Target, a Trp operon repressor family protein from Alkalibaculum bacchi: MDKKKVELLLKSFLTLETQEECLVFLEDLCTINEIEDMSHRIEIADLLNKGKTFNEVQDLTGASSTTVSRVSRCLKHGNGYKTALKRVSKMES

Starting design, a 90-residue minibinder: SALLDEFQNQMLQIFLDAWELVDNEDDPAVKAGYLLGGAIAIRRLAKRYIREMEARGMEKDARKVRKQGDEVIGDLIEDAQEILEAAAAQ

This is the structural model for those sequences.
């Protein structure tokens, strides 16, 4: 991915200060289905990160085996979900 | 069920292992081979669990294994095809 091509998008996200600002921006930027898909993947990541089994995640979310497997890979080899979810957890404590 | 959980965990591990091999490889043909190898391994795993589940009368679980296995197998095959197509376009 060319980081220069996405720089304005990334900076735009970093200016947003409230959940409402983020929602309005996402509604302008994305379709409803795209927002729901992203939200669904974060929910799956959160459950897996909390130690839920593959089957428990599918039962709780209705996700396909492909989706759960792909999110699991991102959790194992990436840091994006882990960083965001850790920070969200601190905001709620 | 415990058997369904075992299948799902082992299928996930095969998936993760296949992608780890891909991530450490530069040759597109070898990458595709790793993904197809993962698909074959998942098919074999699913057949073993389906046979066991059918012998125990666990037909709903056996259908889940077949469906879940076919989904991940199809995904790996599609990814292998995409890797080879991307390489051919260069």
């Amino acid at each position: 991915m060319d980081k220069k091509k996405v720089e304005l998008l990334l900076k735009s996200f970093l200016t947003l200060e409230t959940q409402e600002e983020c929602l309005v921006f996402l509604e302008d930027l994305c379709t409803i289905n795209e927002i729901e898909d992203m939200s669904h993947r974060i929910e799956i990541a959160d459950l897996l990160n909390k130690g839920k089994t593959f089957n428990e995640v599918q039962d709780l979310t209705g996700a396909s085996s492909t989706t759960v497997s792909r999110v699991s890979r991102c959790l194992k080899h990436g840091n994006g979900y882990k960083t965001a979810l850790k920070r969200v957890s601190k905001m709620e404590s | 069920s415990a058997l369904l959980d075992e299948f799902q965990n082992q299928m996930l591990q095969i998936f993760l292992d296949a992608w780890e091999l891909v991530d450490n490889e530069d040759d597109p043909a070898v990458k595709a081979g790793y993904l197809l190898g993962g698909a074959i391994a998942i098919r074999r795993l699913a057949k073993r669990y389906i046979r066991e589940m059918e012998a125990r009368g666990m037909e709903k679980d056996a259908r889940k294994v077949r469906k879940q296995g076919d989904e991940v197998i199809g995904d790996l095959i599609e990814d292998a095809q995409e890797i080879l197509e991307a390489a051919a376009a260069q």

The site is a largely helical surface with an aromatic residue, Phe54, beside Asn55 and Gln58, a polar stretch at Ser65, Thr66, Ser69 and Ser72, and positive charge at Arg70 and Arg73. The binder meets it with helices 1 and 3. All structures and effects described here are model predictions, plausible but untested by experiment. Each variant is compared with the baseline, the best design up to that point.

## Positions 5, 71 and 75

The first variant changes Asp5 to Tyr, Glu71 to Thr and Asp75 to Trp, and its predicted binding is far weaker than the starting design's. In the baseline, Asp5 only grazes target Asn55, but Glu71 hydrogen bonds with Ser65 and Thr66, and Asp75 rests on Thr66 and pairs with Arg70. The variant has no reliable placement. Removing two acids from a basic site is a plausible cause.

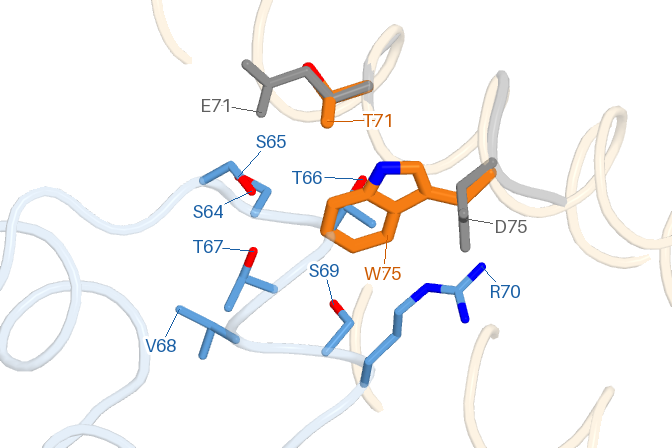
Asp75 to Trp and Glu71 to Thr, overlaid on the baseline pose near target Ser65, Thr66 and Arg70, with old side chains gray, new ones orange and target residues blue. These views use one predicted model apiece and draw its polar contacts as dashes; the discussion ignores those that don't recur across predictions.

## Positions 4 and 8

Leu4 to Phe with Gln8 to Phe, against the baseline: a large predicted binding advantage to the baseline. On helix 1, Leu4 brushes target Asn55, while Gln8 lies against Phe54 and hydrogen bonds to Asn55 and Gln58. The variant's position is uncertain. Phenyl rings cannot make those side-chain bonds and may crowd this corner.

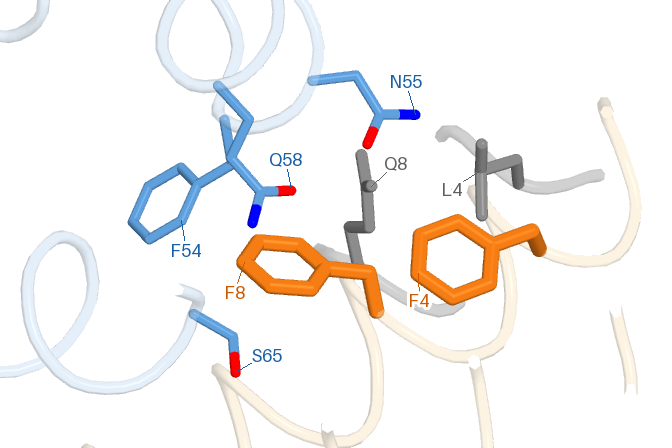
Gln8 to Phe and Leu4 to Phe near target Phe54, Asn55 and Gln58.

## Positions 15, 68 and 71

Under Phe15 to Trp, Gln68 to Glu and Glu71 to Gln, predicted affinity drops sharply. Phe15 normally covers target Ser69 and Arg70, while Gln68 and Glu71, on helix 3, bond to Gln58 and Ser65 respectively. No dependable pose emerges. The larger indole may not fit, but the shifted charge could matter as much.

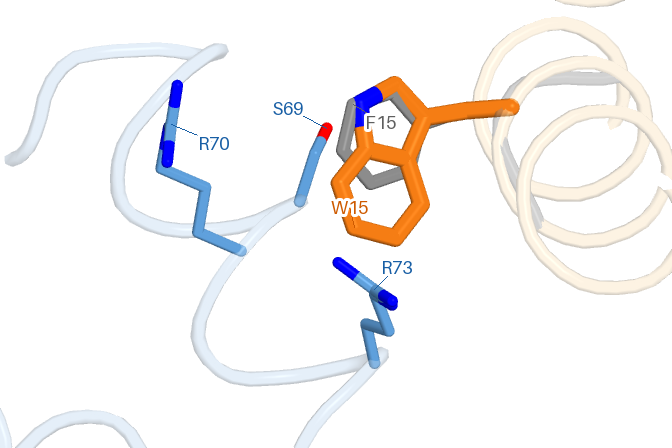
Phe15 to Trp, overlaid on the baseline pose beside target Ser69, Arg70 and Arg73.

## Positions 13, 19 and 68

The variant with Gln13 to Asp, Trp19 to Glu and Gln68 to Leu shows a large loss in computed affinity. Gln13 is marginal, near target Lys76, but Trp19 lies against Arg73 and Gln68 bonds to target Gln58. The model cannot settle on a complex. Glutamate offers arginine a countercharge but no broad ring face, and leucine has no polar tip; either loss could contribute.

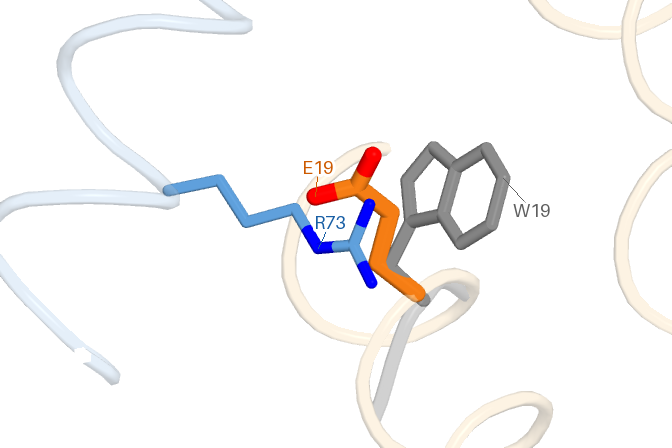
Trp19 to Glu, overlaid on the baseline pose beside target Arg73.

## Positions 9 and 15

If the binder acquires Asn9 to Ile and Phe15 to Gln, the complex is expected to be much less stable. Asn9 hardly reaches target Phe54, so the likelier cause is the loss of the ring lying across Ser69 and Arg70. With no trustworthy pose for the variant, that remains an inference.

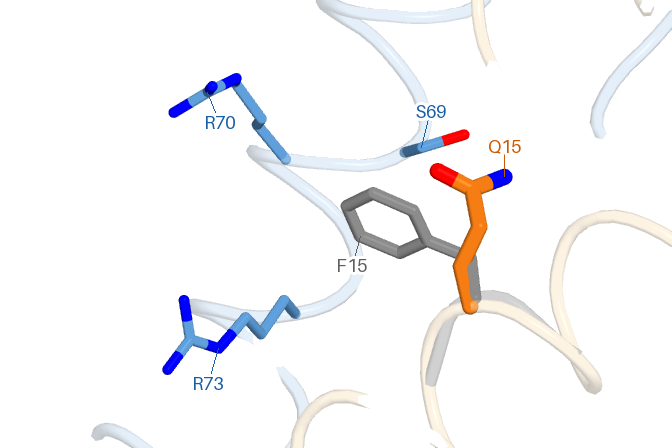
Phe15 to Gln, overlaid on the baseline pose beside target Ser69, Arg70 and Arg73.

## Positions 15 and 79

With Phe15 to Tyr and Asp79 to Ser, predicted binding is stronger than the baseline's. Tyr15 keeps target Ser69 and Arg70 and also reaches Arg73, and binder Glu20 now meets His77. Ser79 gives up a salt bridge to Arg70, so that pairing appears dispensable. Tyrosine may suit this polar surface by keeping the ring and adding a hydroxyl. Both substitutions carry forward.

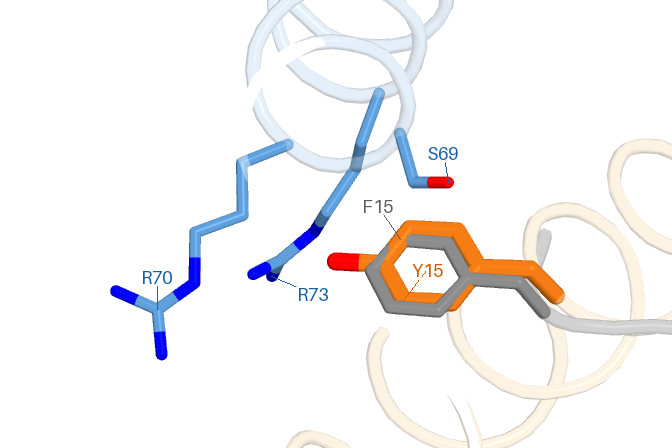
Phe15 to Tyr beside target Ser69, Arg70 and Arg73.

## Positions 9, 59 and 86

Asn9 to Glu, Glu59 to Leu and Ala86 to Glu, against the baseline: roughly a tie in predicted binding. None of these binder positions holds a lasting contact before or after, which fits the outcome. The substitutions are not kept.

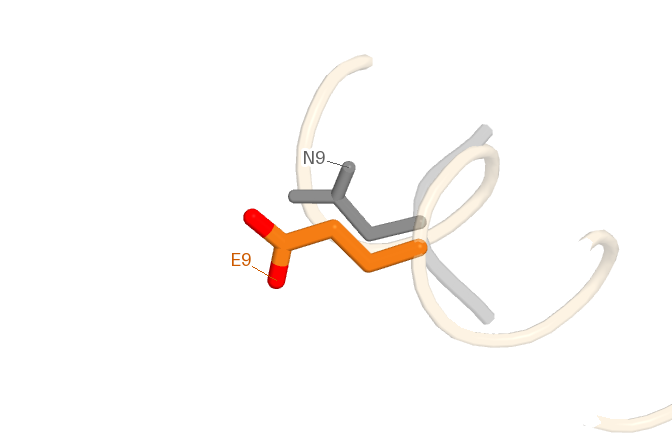
Asn9 to Glu, with no target residue near enough to draw.

## Positions 16, 20 and 71

Under Leu16 to Arg, Glu20 to Gln and Glu71 to Arg, modelled affinity falls steeply. Leu16 sits against target Arg73 and Lys76, Glu20 pairs with Lys76, and Glu71 bonds to Ser65 and Thr66. The variant cannot be placed with confidence. All three substitutions make the binder more positive, so repulsion from this basic surface is a reasonable explanation.

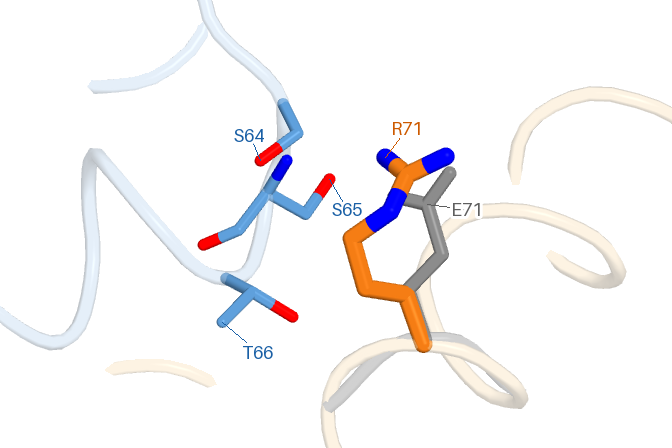
Glu71 to Arg, overlaid on the baseline pose near target Ser64, Ser65 and Thr66.

## Positions 8, 58 and 68

The variant with Gln8 to Gly, Met58 to Gln and Gln68 to Asp shows a gain in predicted affinity. Gly8 all but leaves target Phe54 and Asn55, and Asp68 trades a bond to target Gln58 for a backbone hydrogen bond to Ser65. Other binder residues take over: Leu4 and Asp5 bond to Asn55, and Lys64 to Gln58. Smaller residues may let the helices settle closer. Binder position 58, in a loop, stays out of contact. All three enter the baseline.

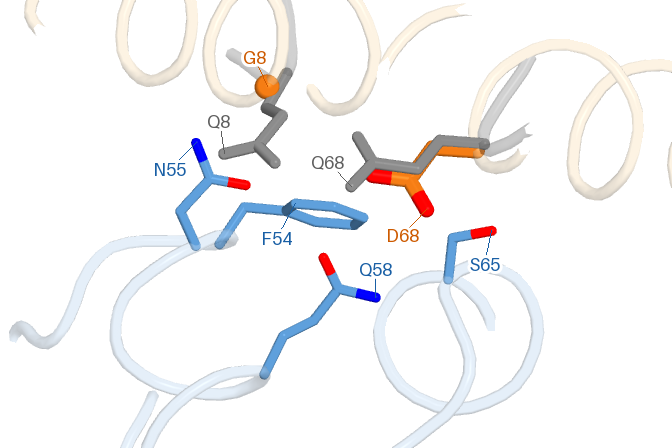
Gln68 to Asp and Gln8 to Gly near target Phe54, Asn55, Gln58 and Ser65.

## Positions 64 and 71

If the binder takes Lys64 to Phe and Glu71 to Arg, the complex is predicted to be less stable. Phe64 loses the bond to target Gln58. Arg71 keeps its backbone bond to Thr66 but loses both bonds to Ser65, probably because arginine cannot accept hydrogen bonds as a carboxylate does. Added contact between binder Tyr15 and Arg73 does not compensate.

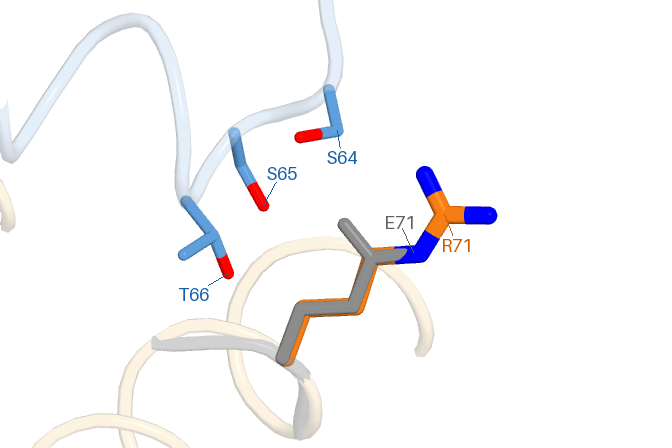
Glu71 to Arg near target Ser64, Ser65 and Thr66.

## Positions 4, 12 and 19

With Leu4 to Val, Leu12 to Tyr and Trp19 to Tyr, computed binding is far weaker than the baseline's. Val4 retains the backbone bond to target Asn55, and Tyr19 stays on Arg73, adding a hydrogen bond. Tyr12 keeps Phe54 and Ser69 but loses Ser72, and binder Glu20 leaves His77. A ring may fit poorly in the leucine's place, though these modest changes do not fully explain the drop.

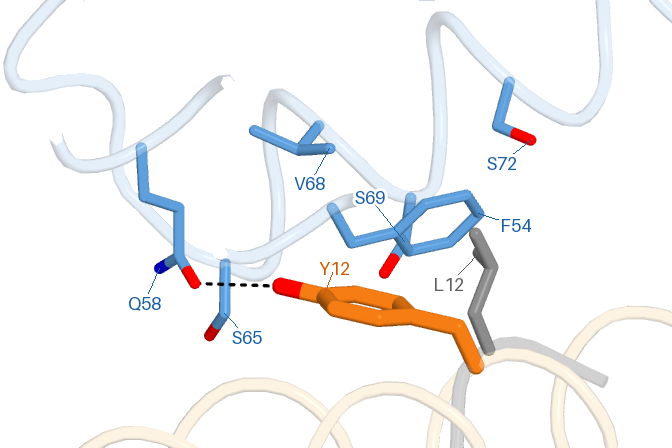
Leu12 to Tyr near target Phe54, Ser69 and Ser72.

## Positions 5, 9 and 20

Asp5 to Asn, Asn9 to Glu and Glu20 to Met, against the baseline: the predicted binding advantage goes to the variant. Asn5 moves its hydrogen bond from target Asn55 to Thr53, in a loop. Glu9 also rests on Thr53 and bonds to the Phe54 backbone. These contacts seem to outweigh the Lys76 salt bridge lost with Met20. Glu9 made no steady contact in the earlier tie, so its role may depend on neighbors such as Asn5 or Gly8. All three are kept.

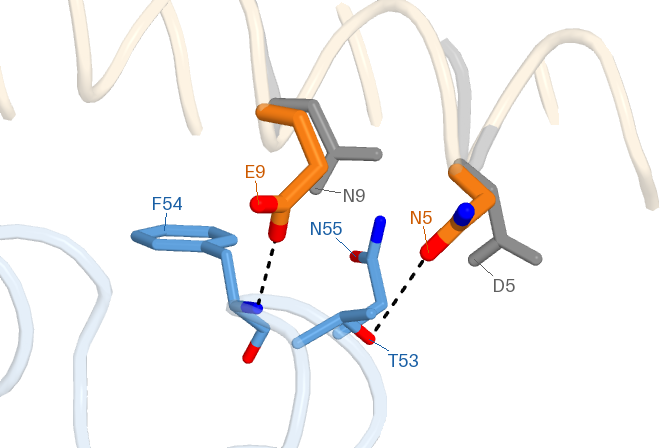
Asp5 to Asn and Asn9 to Glu near target Thr53, Phe54 and Asn55.

## Positions 9 and 68

Under Glu9 to His and Asp68 to Tyr, predicted affinity goes down heavily. His9 lets go of target Thr53 and Phe54. Tyr68 touches Phe54, Gln58 and Ser65 and bonds to Asn55, but loses the backbone bond to Ser65. Binder Tyr15 also leaves Arg70, and Leu16 leaves Ser72, suggesting that the ring gains its contacts by displacing helix 1.

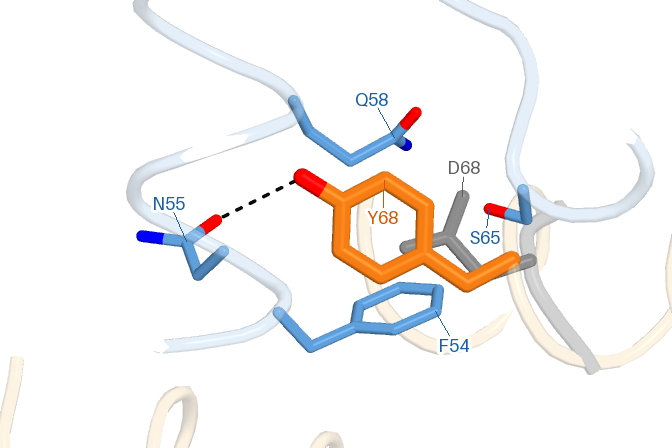
Asp68 to Tyr near target Phe54, Asn55, Gln58 and Ser65.

## Positions 9 and 68 again

The variant with Glu9 to Arg and Asp68 to Leu shows a large loss in modelled affinity. Arg9 holds neither target Thr53 nor Phe54, whereas Leu68 preserves the Ser65 contacts. Binder Lys64 switches from target Gln58 to a salt bridge with Asp59. The contacts point toward position 9, but losing the charge at 68 may also matter.

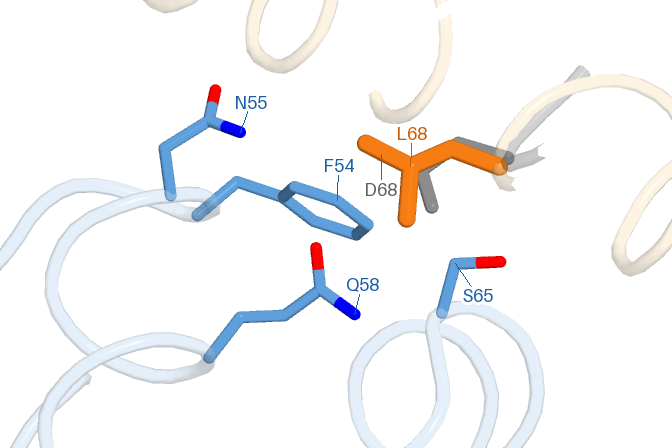
Asp68 to Leu near target Phe54, Asn55, Gln58 and Ser65.

## Positions 9, 23 and 72

If the binder acquires Glu9 to Trp, Asp23 to Gln and Val72 to Asn, the complex is expected to be less stable. Trp9 disengages, and Gln23, on helix 1, loses the salt bridge to target Arg73. Asn72 replaces packing on Ser65 with hydrogen bonds to Ser65 and Ser69, but binder Tyr15 loses Arg70 and Glu71 loses Thr66. The new polar bonds apparently cannot offset these losses.

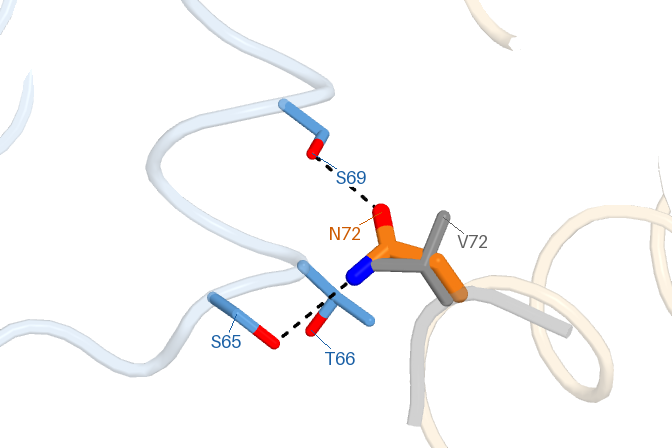
Val72 to Asn near target Ser65, Thr66 and Ser69.

## Positions 4, 12 and 15

With Leu4 to Val, Leu12 to Met and Tyr15 to Asp, predicted binding is much weaker than the baseline's. Val4 again keeps its bond to target Asn55. Met12 retains only Phe54, and Asp15 loses Arg70 and merely skims Ser69. Binder Asp23 also separates from Arg73, and new bonds to Asn55 do not make up the difference. Despite the nearby arginines, an acid seems a poor substitute for the ring.

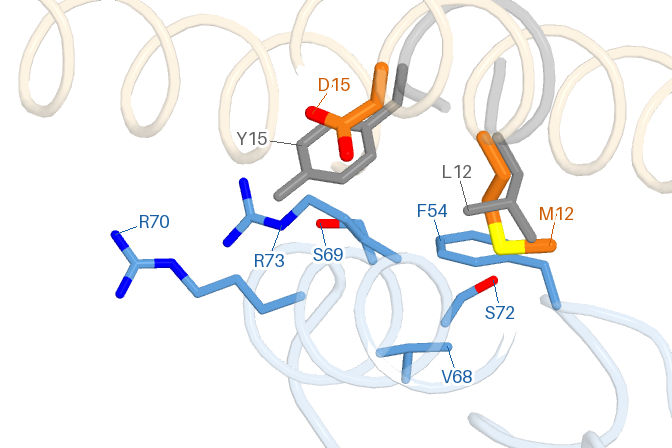
Leu12 to Met and Tyr15 to Asp near target Phe54, Ser69, Arg70 and Ser72.

## What the target wants

The best design overall: SALLNEFGEQMLQIYLDAWMLVDNEDDPAVKAGYLLGGAIAIRRLAKRYIREMEARGQEKDARKVRKDGDEVIGDLIESAQEILEAAAAQ

It carries Asn5, Gly8, Glu9, Tyr15, Met20, Gln58, Asp68 and Ser79. Its predicted binding is far better than the starting design's, and its modelled interface is confident.

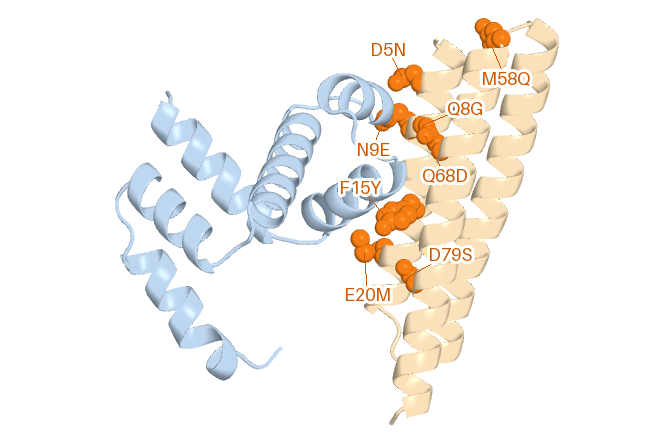
The final complex, with the target pale blue, the binder pale orange and side chains that differ from the start as orange spheres.

Every substitution came with others, so individual preferences are inferred. On helix 1, the predictions favor a hydrophobic core: Met11 and Leu12 on target Phe54, Tyr15 across Ser69 and Arg70, and Leu16 and Trp19 against Arg73. Polar contacts flank it, with Asn5 and Glu9 at Thr53, the Leu4 backbone at Asn55, and Asp23 paired with Arg73.

On helix 3, they favor Lys64 bonding to target Gln58, Asp68 and Val72 against Ser65, Glu71 bonding to Ser65 and Thr66, and Asp75 paired with Arg70. The salt bridges from binder positions 20 and 79 appear expendable.

The predictions disfavor bulky rings at binder positions 8, 12 and 68, positive charge at 9, 16 and 71, and tryptophan or a nonaromatic residue at 15. The favored binder keeps its side chains small at 8 and 68, and covers the target's arginines with rings while placing acids beside them.